Interviewer: The target is a bacterial protein, molybdopterin synthase catalytic subunit 1: MAISAPVVLCHLTREPINEVAVREAVAAPECGAVAIFAGVVRNHSRGREVRYLEYEAYEPMALKQMQRIAEEAAQRWGARVAMVHRLGRMDVGETSVFIAVATPHREQAFEACRWCIDTLKERVPIWKKEICPDGTYWIEGDEAVRSVE

The starting binder is a nanobody: QVQLVESGGGSVQAGGSLRLSCAASGNISNIKAMGWFRQGPGKEREGVASIDIANGETYYTDSVKGRFTISQDNAKNTIYLQMNSLKPEDTAMYFCAGRAVYRRPSGEVVQRAYWGRGTQVTVSS

Structure prediction before any mutation:
């Protein structure tokens, strides 16, 4: 049986992510494992309290890169993949990114899901701004930051 | 760090053309994508066009596709936005933005956006 529609969903949204719907979308009778990554807004980052986040993107580029990542994961691990990223403002405890990966067996599900989120952070032009209680915002970086490659 | 300086804005009649430039300077080796956002009066900032610095692929929002062309000159660390067939709806402050990707000593990948100050484009009827 050929795997049809291996990229089940790639979506950018300004609404809260319907995690149940995304999880259910990847389900298939031949898939005995589903791995999920949910990126959730924390109340602290790099030693600072975080009040809320805002996400922005080059949306057409971001969506295309997410589709390519999902396609690559689907081909490499025989997976059904869904990837949803939220844009705009979100408060502590809200989900900013939700990835669901379904495969026949658990080893591939964990590997593919981990690879999807790591690759999303490397390739996809989505960036966050963390707003602190004092009104300042920061992605704190060391001066010794080096190229990903 | 990284500085982005836009130029080329101005006033033009509908149907006219303008070419925006964005020169990047500083520690630019980590910039992986660049492009343009715009913010019109009373509107939220929206992405307009972007380019993958490594492979040259270009992307556009639907409202400008076919009229605007983004390009790069790697020798000058500059991107351009050629805006043709301008409409009053294109009136906005145009911002250059660059996305850099860094690796911390811990191995963590960090993403950061750099923004220019913007250049005004006004299209009159």
């Amino acid at each position: 049986m050929a795997i049809s529609a291996p990229v089940v969903l790639c979506h950018l949204t300004r609404e809260p992510i319907n995690e149940v719907a995304v999880r259910e979308a990847v389900a298939a009778p031949e898939c005995g494992a589903v791995a999920i990554f949910a990126g959730v807004v924390r109340n602290h980052s790099r030693g600072r309290e975080v009040r809320y986040l805002e996400y922005e993107a080059y949306e057409p580029m971001a969506l295309k890169q997410m589709q390519r990542i999902a396609e690559e994961a689907a081909q490499r691990w025989g997976a059904r993949v869904a990837m949803v990223h939220r844009l705009g403002r979100m408060d502590v405890g809200e989900t900013s990114v939700f990835i669901a990966v379904a495969t026949p067996h658990r080893e591939q599900a964990f590997e593919a899901c981990r690879w999807c989120i790591d690759t999303l952070k490397e390739r996809v032009p989505i960036w966050k701004k963390e707003i602190c209680p004092d009104g300042t915002y920061w992605i704190e970086g060391d001066e010794a930051v080096r190229s990903v490659e | 760090q990284v500085q982005l300086v836009e130029s080329g804005g101005g006033s033009v009649q509908a149907g006219g053309s303008l070419r925006l430039s964005c020169a990047a300077s500083g520690n630019i080796s980590n910039i992986k994508a660049m492009g343009w956002f715009r913010q019109g009066p009373g509107k939220e900032r929206e992405g307009v066009a972007s380019i993958d610095i490594a492979n040259g692929e270009t992307y556009y929002t639907d409202s400008v596709k076919g009229r605007f062309t983004i390009s790069q000159d790697n020798a000058k660390n500059t991107i351009y936005l050629q805006m043709n067939s301008l409409k009053p709806e294109d009136t906005a402050m145009y911002f250059c933005a660059g996305r850099a990707v860094y690796r911390r000593p811990s191995g963590e990948v960090v993403q950061r956006a750099y923004w220019g100050r913007g250049t005004q484009v006004t299209v009159s009827s």

Where do they meet?

Designer: The nanobody's framework and CDR loops cover the target's Tyr58 and Trp127. CDR2 lies against a target helix bearing Pro60, Met61, Lys64 and Arg68, while CDR3 runs along the target's Lys121 to Trp127. Numbering is sequential along each chain, not an antibody scheme. All structures and binding effects here are computed, not measured.

Interviewer: The first mutant combines Y59F and V110Y. In CDR2, Tyr59 rests on the target's Pro60, Met61 and Lys64; in CDR3, Val110 has no lasting contact. Is the pair expected to enhance or reduce affinity?

Designer: Expected to enhance it, so this becomes the template, the design to beat. The pose shifts, but Phe59 keeps the same partners and Tyr110 finds no steady one. The contacts don't explain the gain or say which change earns it.

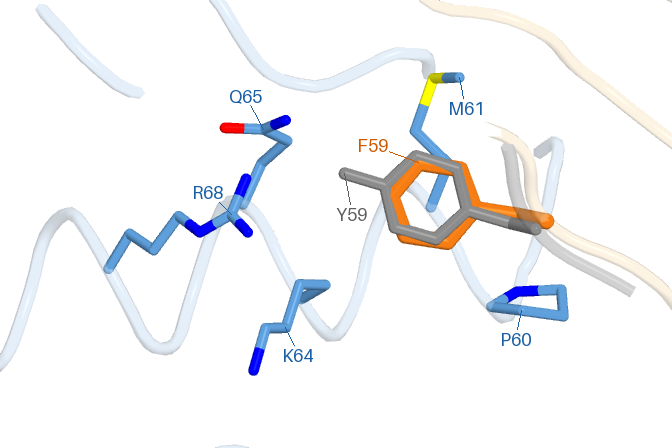
Y59F beside the target's Pro60, Met61 and Lys64, with the old side chain gray, the new one orange and target residues blue. The close-ups each come from a single predicted structure, whose polar contacts are dashed; the text goes by what most predictions agree on, which may be fewer bonds.

Interviewer: Met34, in CDR1, only grazes the target's Tyr58. Is the M34R mutant predicted to bind worse than the template?

Designer: Yes, worse. Arg34 makes no more of that contact, and the binder's Arg112 leaves the target's Gly141. Position 34 usually points into a nanobody's core, where a charge may disturb the fold.

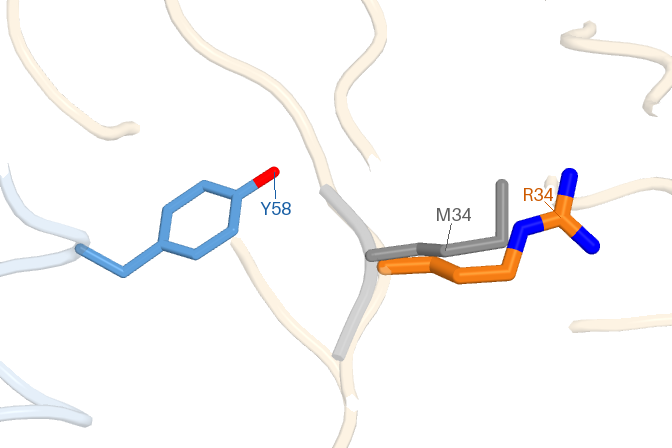
M34R with the target's Tyr58.

Interviewer: Next come E57I and F59Y, both in CDR2. Glu57 forms a salt bridge with the target's Arg68, and Phe59 lies on the same helix. Is modelled binding tightened or loosened?

Designer: Greatly loosened, by the look of it. Ile57 has no stable partner, and Tyr59 trades the target's Lys64 for Tyr58. The nanobody moves, and despite new contacts elsewhere, Gly35 loses its backbone hydrogen bond to the target's Tyr58, and Arg45 its salt bridge to the target's Glu56. Removing the acid is a plausible cause, though this mutant can't separate the changes.

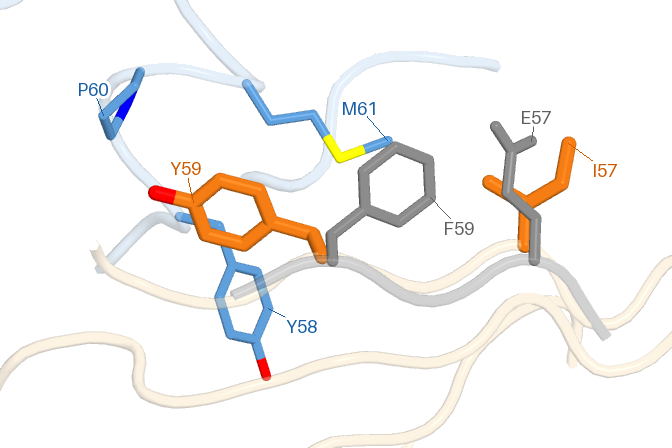
E57I and F59Y near the target's Tyr58, Pro60 and Met61, with the old binder laid onto the new pose.

Interviewer: Take Gly35 itself, in CDR1, with that backbone bond to the target's Tyr58. What is G35T expected to do to affinity?

Designer: Reduce it sharply. Thr35 presses against the tyrosine, the pose shifts, and the backbone bonds to it from both position 35 and the binder's Ala97 disappear. A side chain probably takes space the ring needs.

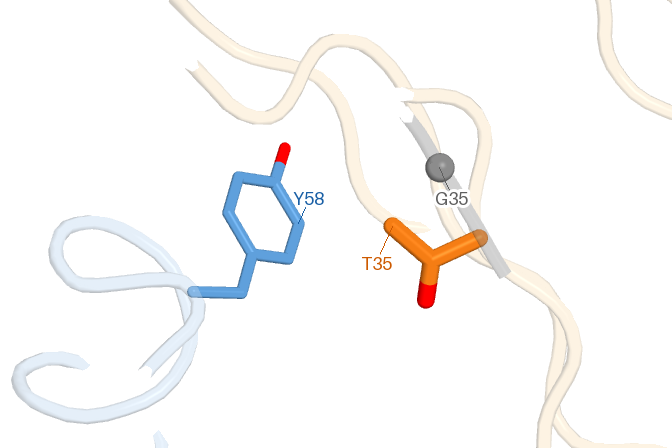
G35T with the target's Tyr58.

Interviewer: Now F59L with R99K. Phe59 covers the target's helix. Arg99, in CDR3, hydrogen-bonds to the target's backbone at Lys121, Glu122 and Val124, and lies against Val124, Pro125 and Trp127. Is this mutant predicted to be worse?

Designer: Yes, far worse. Leu59 loses the target's Pro60 and Lys64. Lys99 keeps some backbone bonds, but its packing shrinks to the target's Trp127, and the pose shifts. Both replacements lack a broad, flat group, which may matter, but neither can be blamed alone.

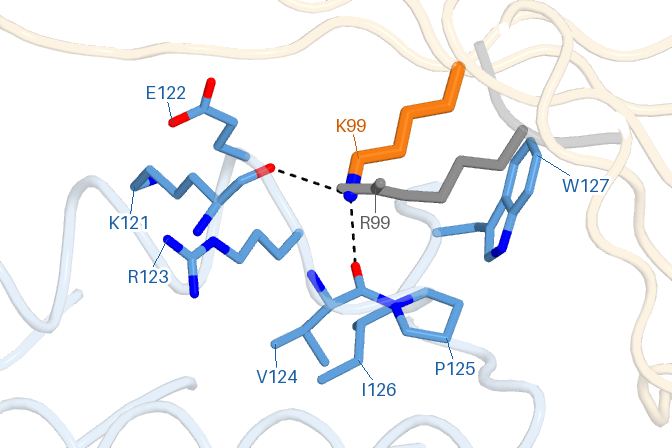
R99K beside the target's stretch from Lys121 to Trp127.

Interviewer: Asp52, in CDR2, just brushes the target's Met61 and Gln65. Does D52Y tighten or loosen predicted binding?

Designer: It loosens it considerably. Yet Tyr52 nestles against both residues and hydrogen-bonds to the target's Gln65 and Arg123 backbone. The contacts don't account for the loss.

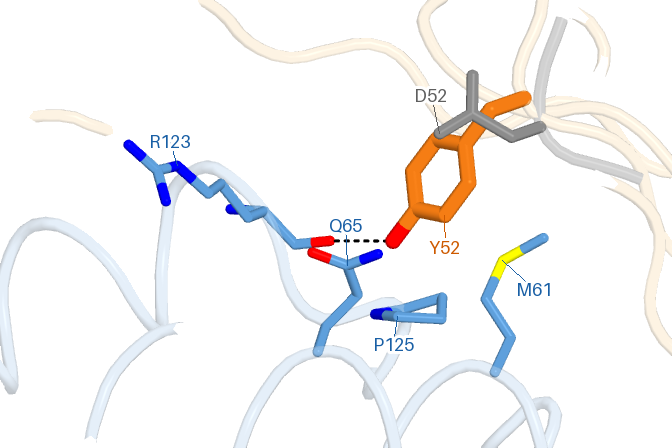
D52Y with the target's Met61, Gln65, Arg123 and Pro125.

Interviewer: Gln111, in CDR3, lightly touches the target's Lys121 and Glu140. Is Q111K expected to be enhancing or reducing?

Designer: Expected to be reducing. Lys111 gains a salt bridge to that glutamate and a bond to that lysine's backbone. But the binder's Arg99 comes off the target's Val124, and Arg112 off the target's Gly141, so the new bridge may come at the loop's expense.

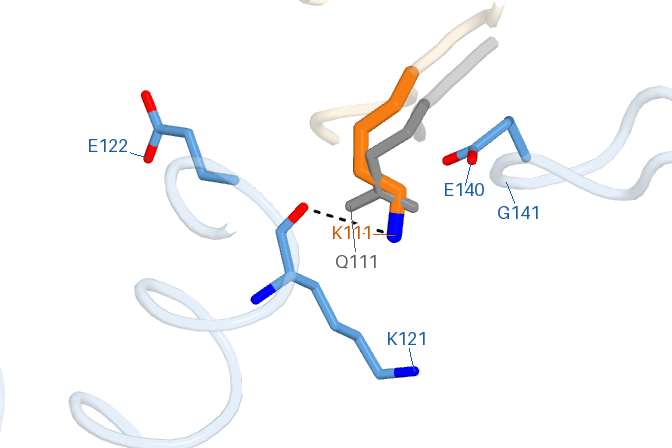
Q111K with the target's Lys121, Glu122, Glu140 and Gly141.

Interviewer: Further along CDR3 are R112Y and A113I. Arg112 lies against the target's Gly141 and bonds to its backbone, while Ala113 touches the target's Trp127. Does the mutant bind worse in the prediction?

Designer: Yes, far worse. No reliable bound arrangement emerges, so there are no new contacts to interpret.

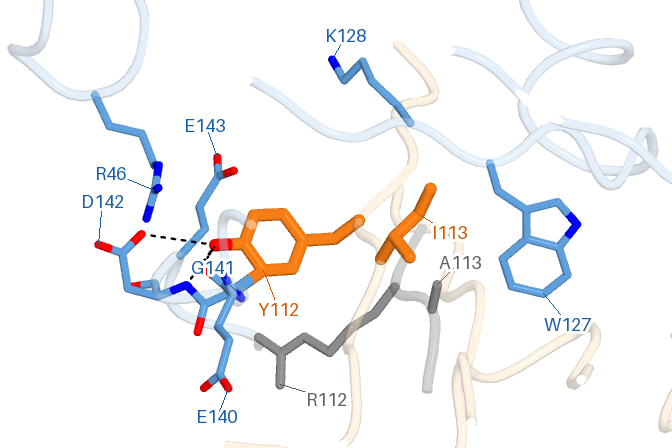
R112Y and A113I with target residues including Trp127, Gly141 and Asp142.

Interviewer: And with A113I alone, replacing the small side chain against the target's Trp127, is modelled binding tightened or loosened?

Designer: Tightened, it appears, and this is the new template. Ile113 keeps that contact, probably covering the ring more fully. The binder's Gln111 gains bonds to the target's Glu140 and Ile126 backbone, although Arg99 slips off the target's Val124 and Trp127. This implicates R112Y, alone or in combination, in the previous result.

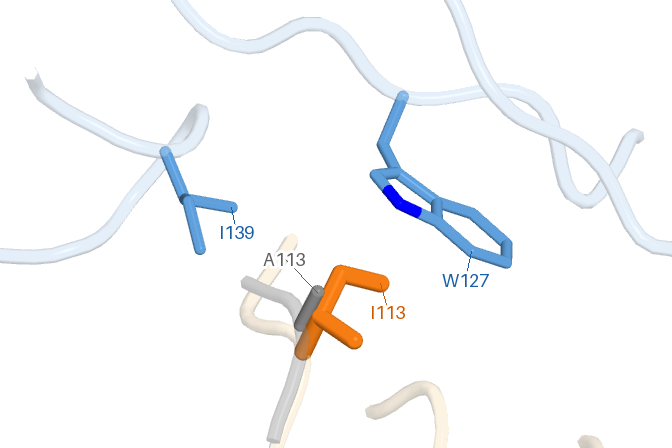
A113I with the target's Trp127 and Ile139.

Interviewer: Ser50, in CDR2, sits against the target's Tyr58. Should we expect S50N to raise or lower affinity?

Designer: Lower it, by a lot. Asn50 still meets the tyrosine and also reaches the target's Met61. My inference is that a larger polar group fits poorly in this snug spot.

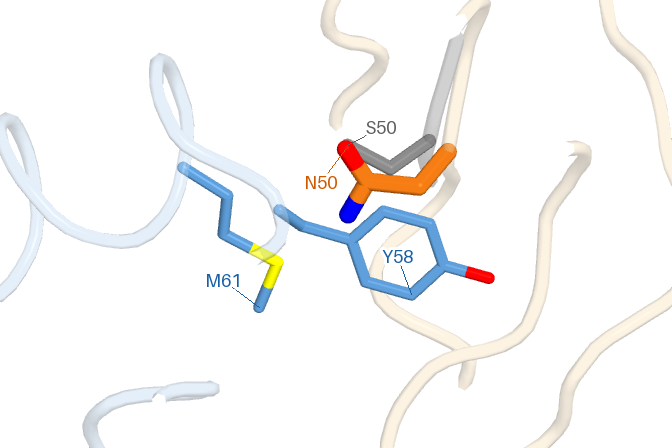
S50N with the target's Tyr58 and Met61.

Interviewer: What about F59Y by itself, where Phe59 meets the target's Pro60, Met61 and Lys64? Is that predicted to be worse than the template?

Designer: No, they're comparable, and Phe59 stays. Tyr59 has the same partners, so the hydroxyl seems unimportant. Although the template has changed since, that suggests V110Y drove the first gain and E57I the loss in its pairing.

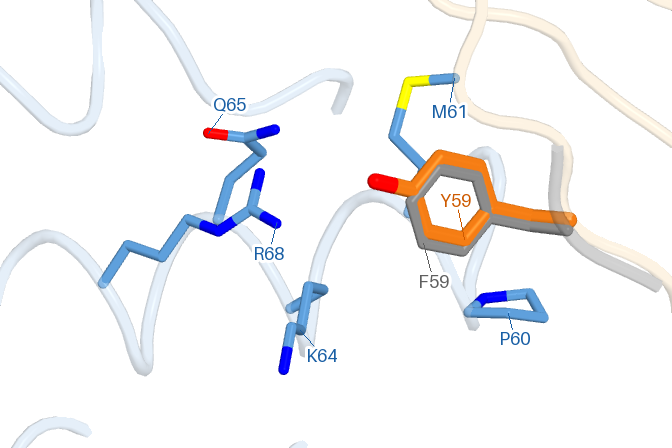
F59Y with the target's Pro60, Met61 and Lys64.

Interviewer: G35M again replaces the glycine whose backbone bonds to the target's Tyr58. Is computed binding tighter or looser?

Designer: Looser, by the look of it. Met35 only skims the target's Tyr58 and Pro125. The pose shifts, and while the binder's Val48 gains a backbone bond to the tyrosine, Gly35's and Ala97's are lost and Ser50 pulls away. Even a flexible side chain seems to crowd this spot.

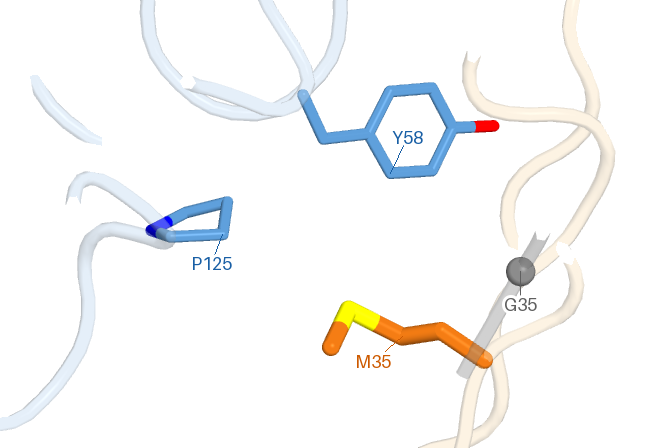
G35M with the target's Tyr58 and Pro125.

Interviewer: In the current template, Arg99 bonds to the target's backbone at Lys121, Glu122 and Val124, and touches Pro125. Is R99F expected to enhance or reduce affinity?

Designer: Expected to enhance it, and the mutant becomes the template. Phe99 gives up those bonds but spreads across the target's Val124, Pro125 and Trp127. That patch is nonpolar, so a ring probably suits it better than a charged group. Nearby, the binder's Gln111 releases the target's Glu140, and Arg104 forms a salt bridge with it instead.

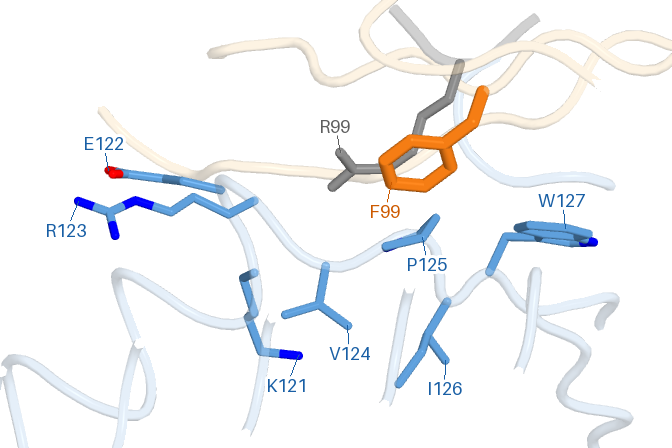
R99F with target residues including Val124, Pro125 and Trp127.

Interviewer: Gln111 now rests on the target's Lys121 and bonds to its backbone. Is the Q111Y mutant a worse binder in the model?

Designer: Yes, worse. Tyr111 turns to the target's Trp127, Gly141 and Lys128 backbone. The binder's Tyr110 and Arg104 both leave the target's Glu140, the arginine switching to Glu143. As with lysine, a larger residue here seems to unsettle neighbouring contacts.

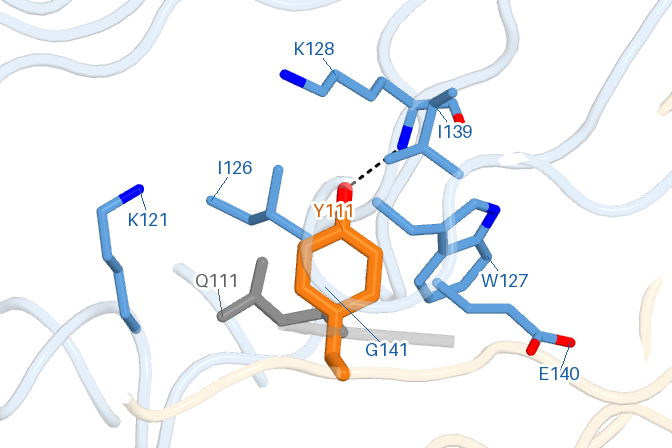
Q111Y with target residues including Lys121, Trp127, Lys128 and Gly141.

Interviewer: G35D puts an acid in place of the glycine bonded to the target's Tyr58. Does predicted binding tighten or loosen?

Designer: It loosens drastically, with no trustworthy pose. Burying a charge probably adds to the crowding suggested by threonine and methionine.

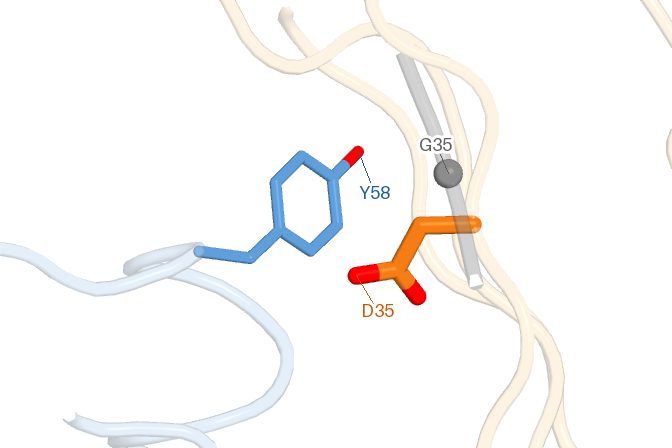
G35D with the target's Tyr58.

Interviewer: Arg103, in CDR3, forms a salt bridge with the target's Glu122. Is R103H expected to be enhancing or reducing?

Designer: Expected to be neither, so the template keeps Arg103. His103 hydrogen-bonds to the same glutamate, which suggests a full positive charge isn't essential.

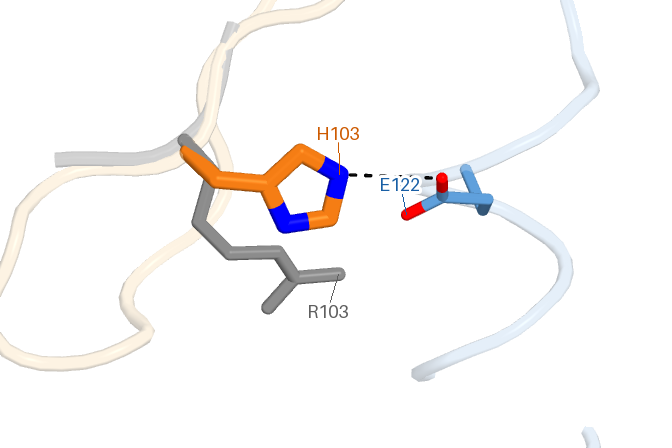
R103H with the target's Glu122.

Interviewer: Which design comes out best overall?

Designer: The one carrying Y59F, R99F, V110Y and A113I. It is predicted to bind far better than the start, with a confidently modelled interface in which Tyr110 now lies against the target's Glu140 and Gly141.

Its sequence is: QVQLVESGGGSVQAGGSLRLSCAASGNISNIKAMGWFRQGPGKEREGVASIDIANGETFYTDSVKGRFTISQDNAKNTIYLQMNSLKPEDTAMYFCAGFAVYRRPSGEVYQRIYWGRGTQVTVSS

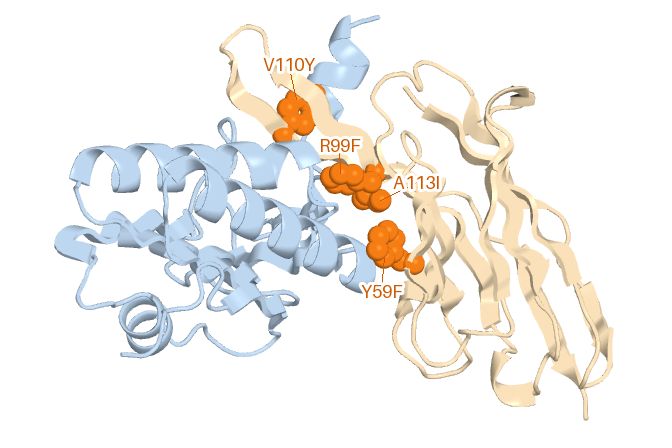
The whole final complex, target pale blue and binder pale orange, with side chains that differ from the start as orange spheres.

Interviewer: So what does this target want from a binder?

Designer: The predictions favor room for the target's Tyr58: glycine at binder position 35, a small serine at 50, and intact backbone bonds from Gly35 and Ala97. They favor nonpolar cover for the target's Val124, Pro125 and Trp127, supplied by the binder's Phe99 and Ile113 alongside framework Phe37. Against the target's Pro60 and Met61, either phenylalanine or tyrosine serves at binder position 59.

Around those patches, they support keeping the binder's Glu57 opposite the target's Arg68, a hydrogen-bond donor at 103 for the target's Glu122, and Tyr110 and Arg112 beside the target's Glu140 to Asp142, though the evidence for 57, 110 and 112 comes from paired changes. In the binder, they disfavor every side chain tried at 35, arginine at 34, and added bulk at 50, 52 or 111, even when it brings new contacts.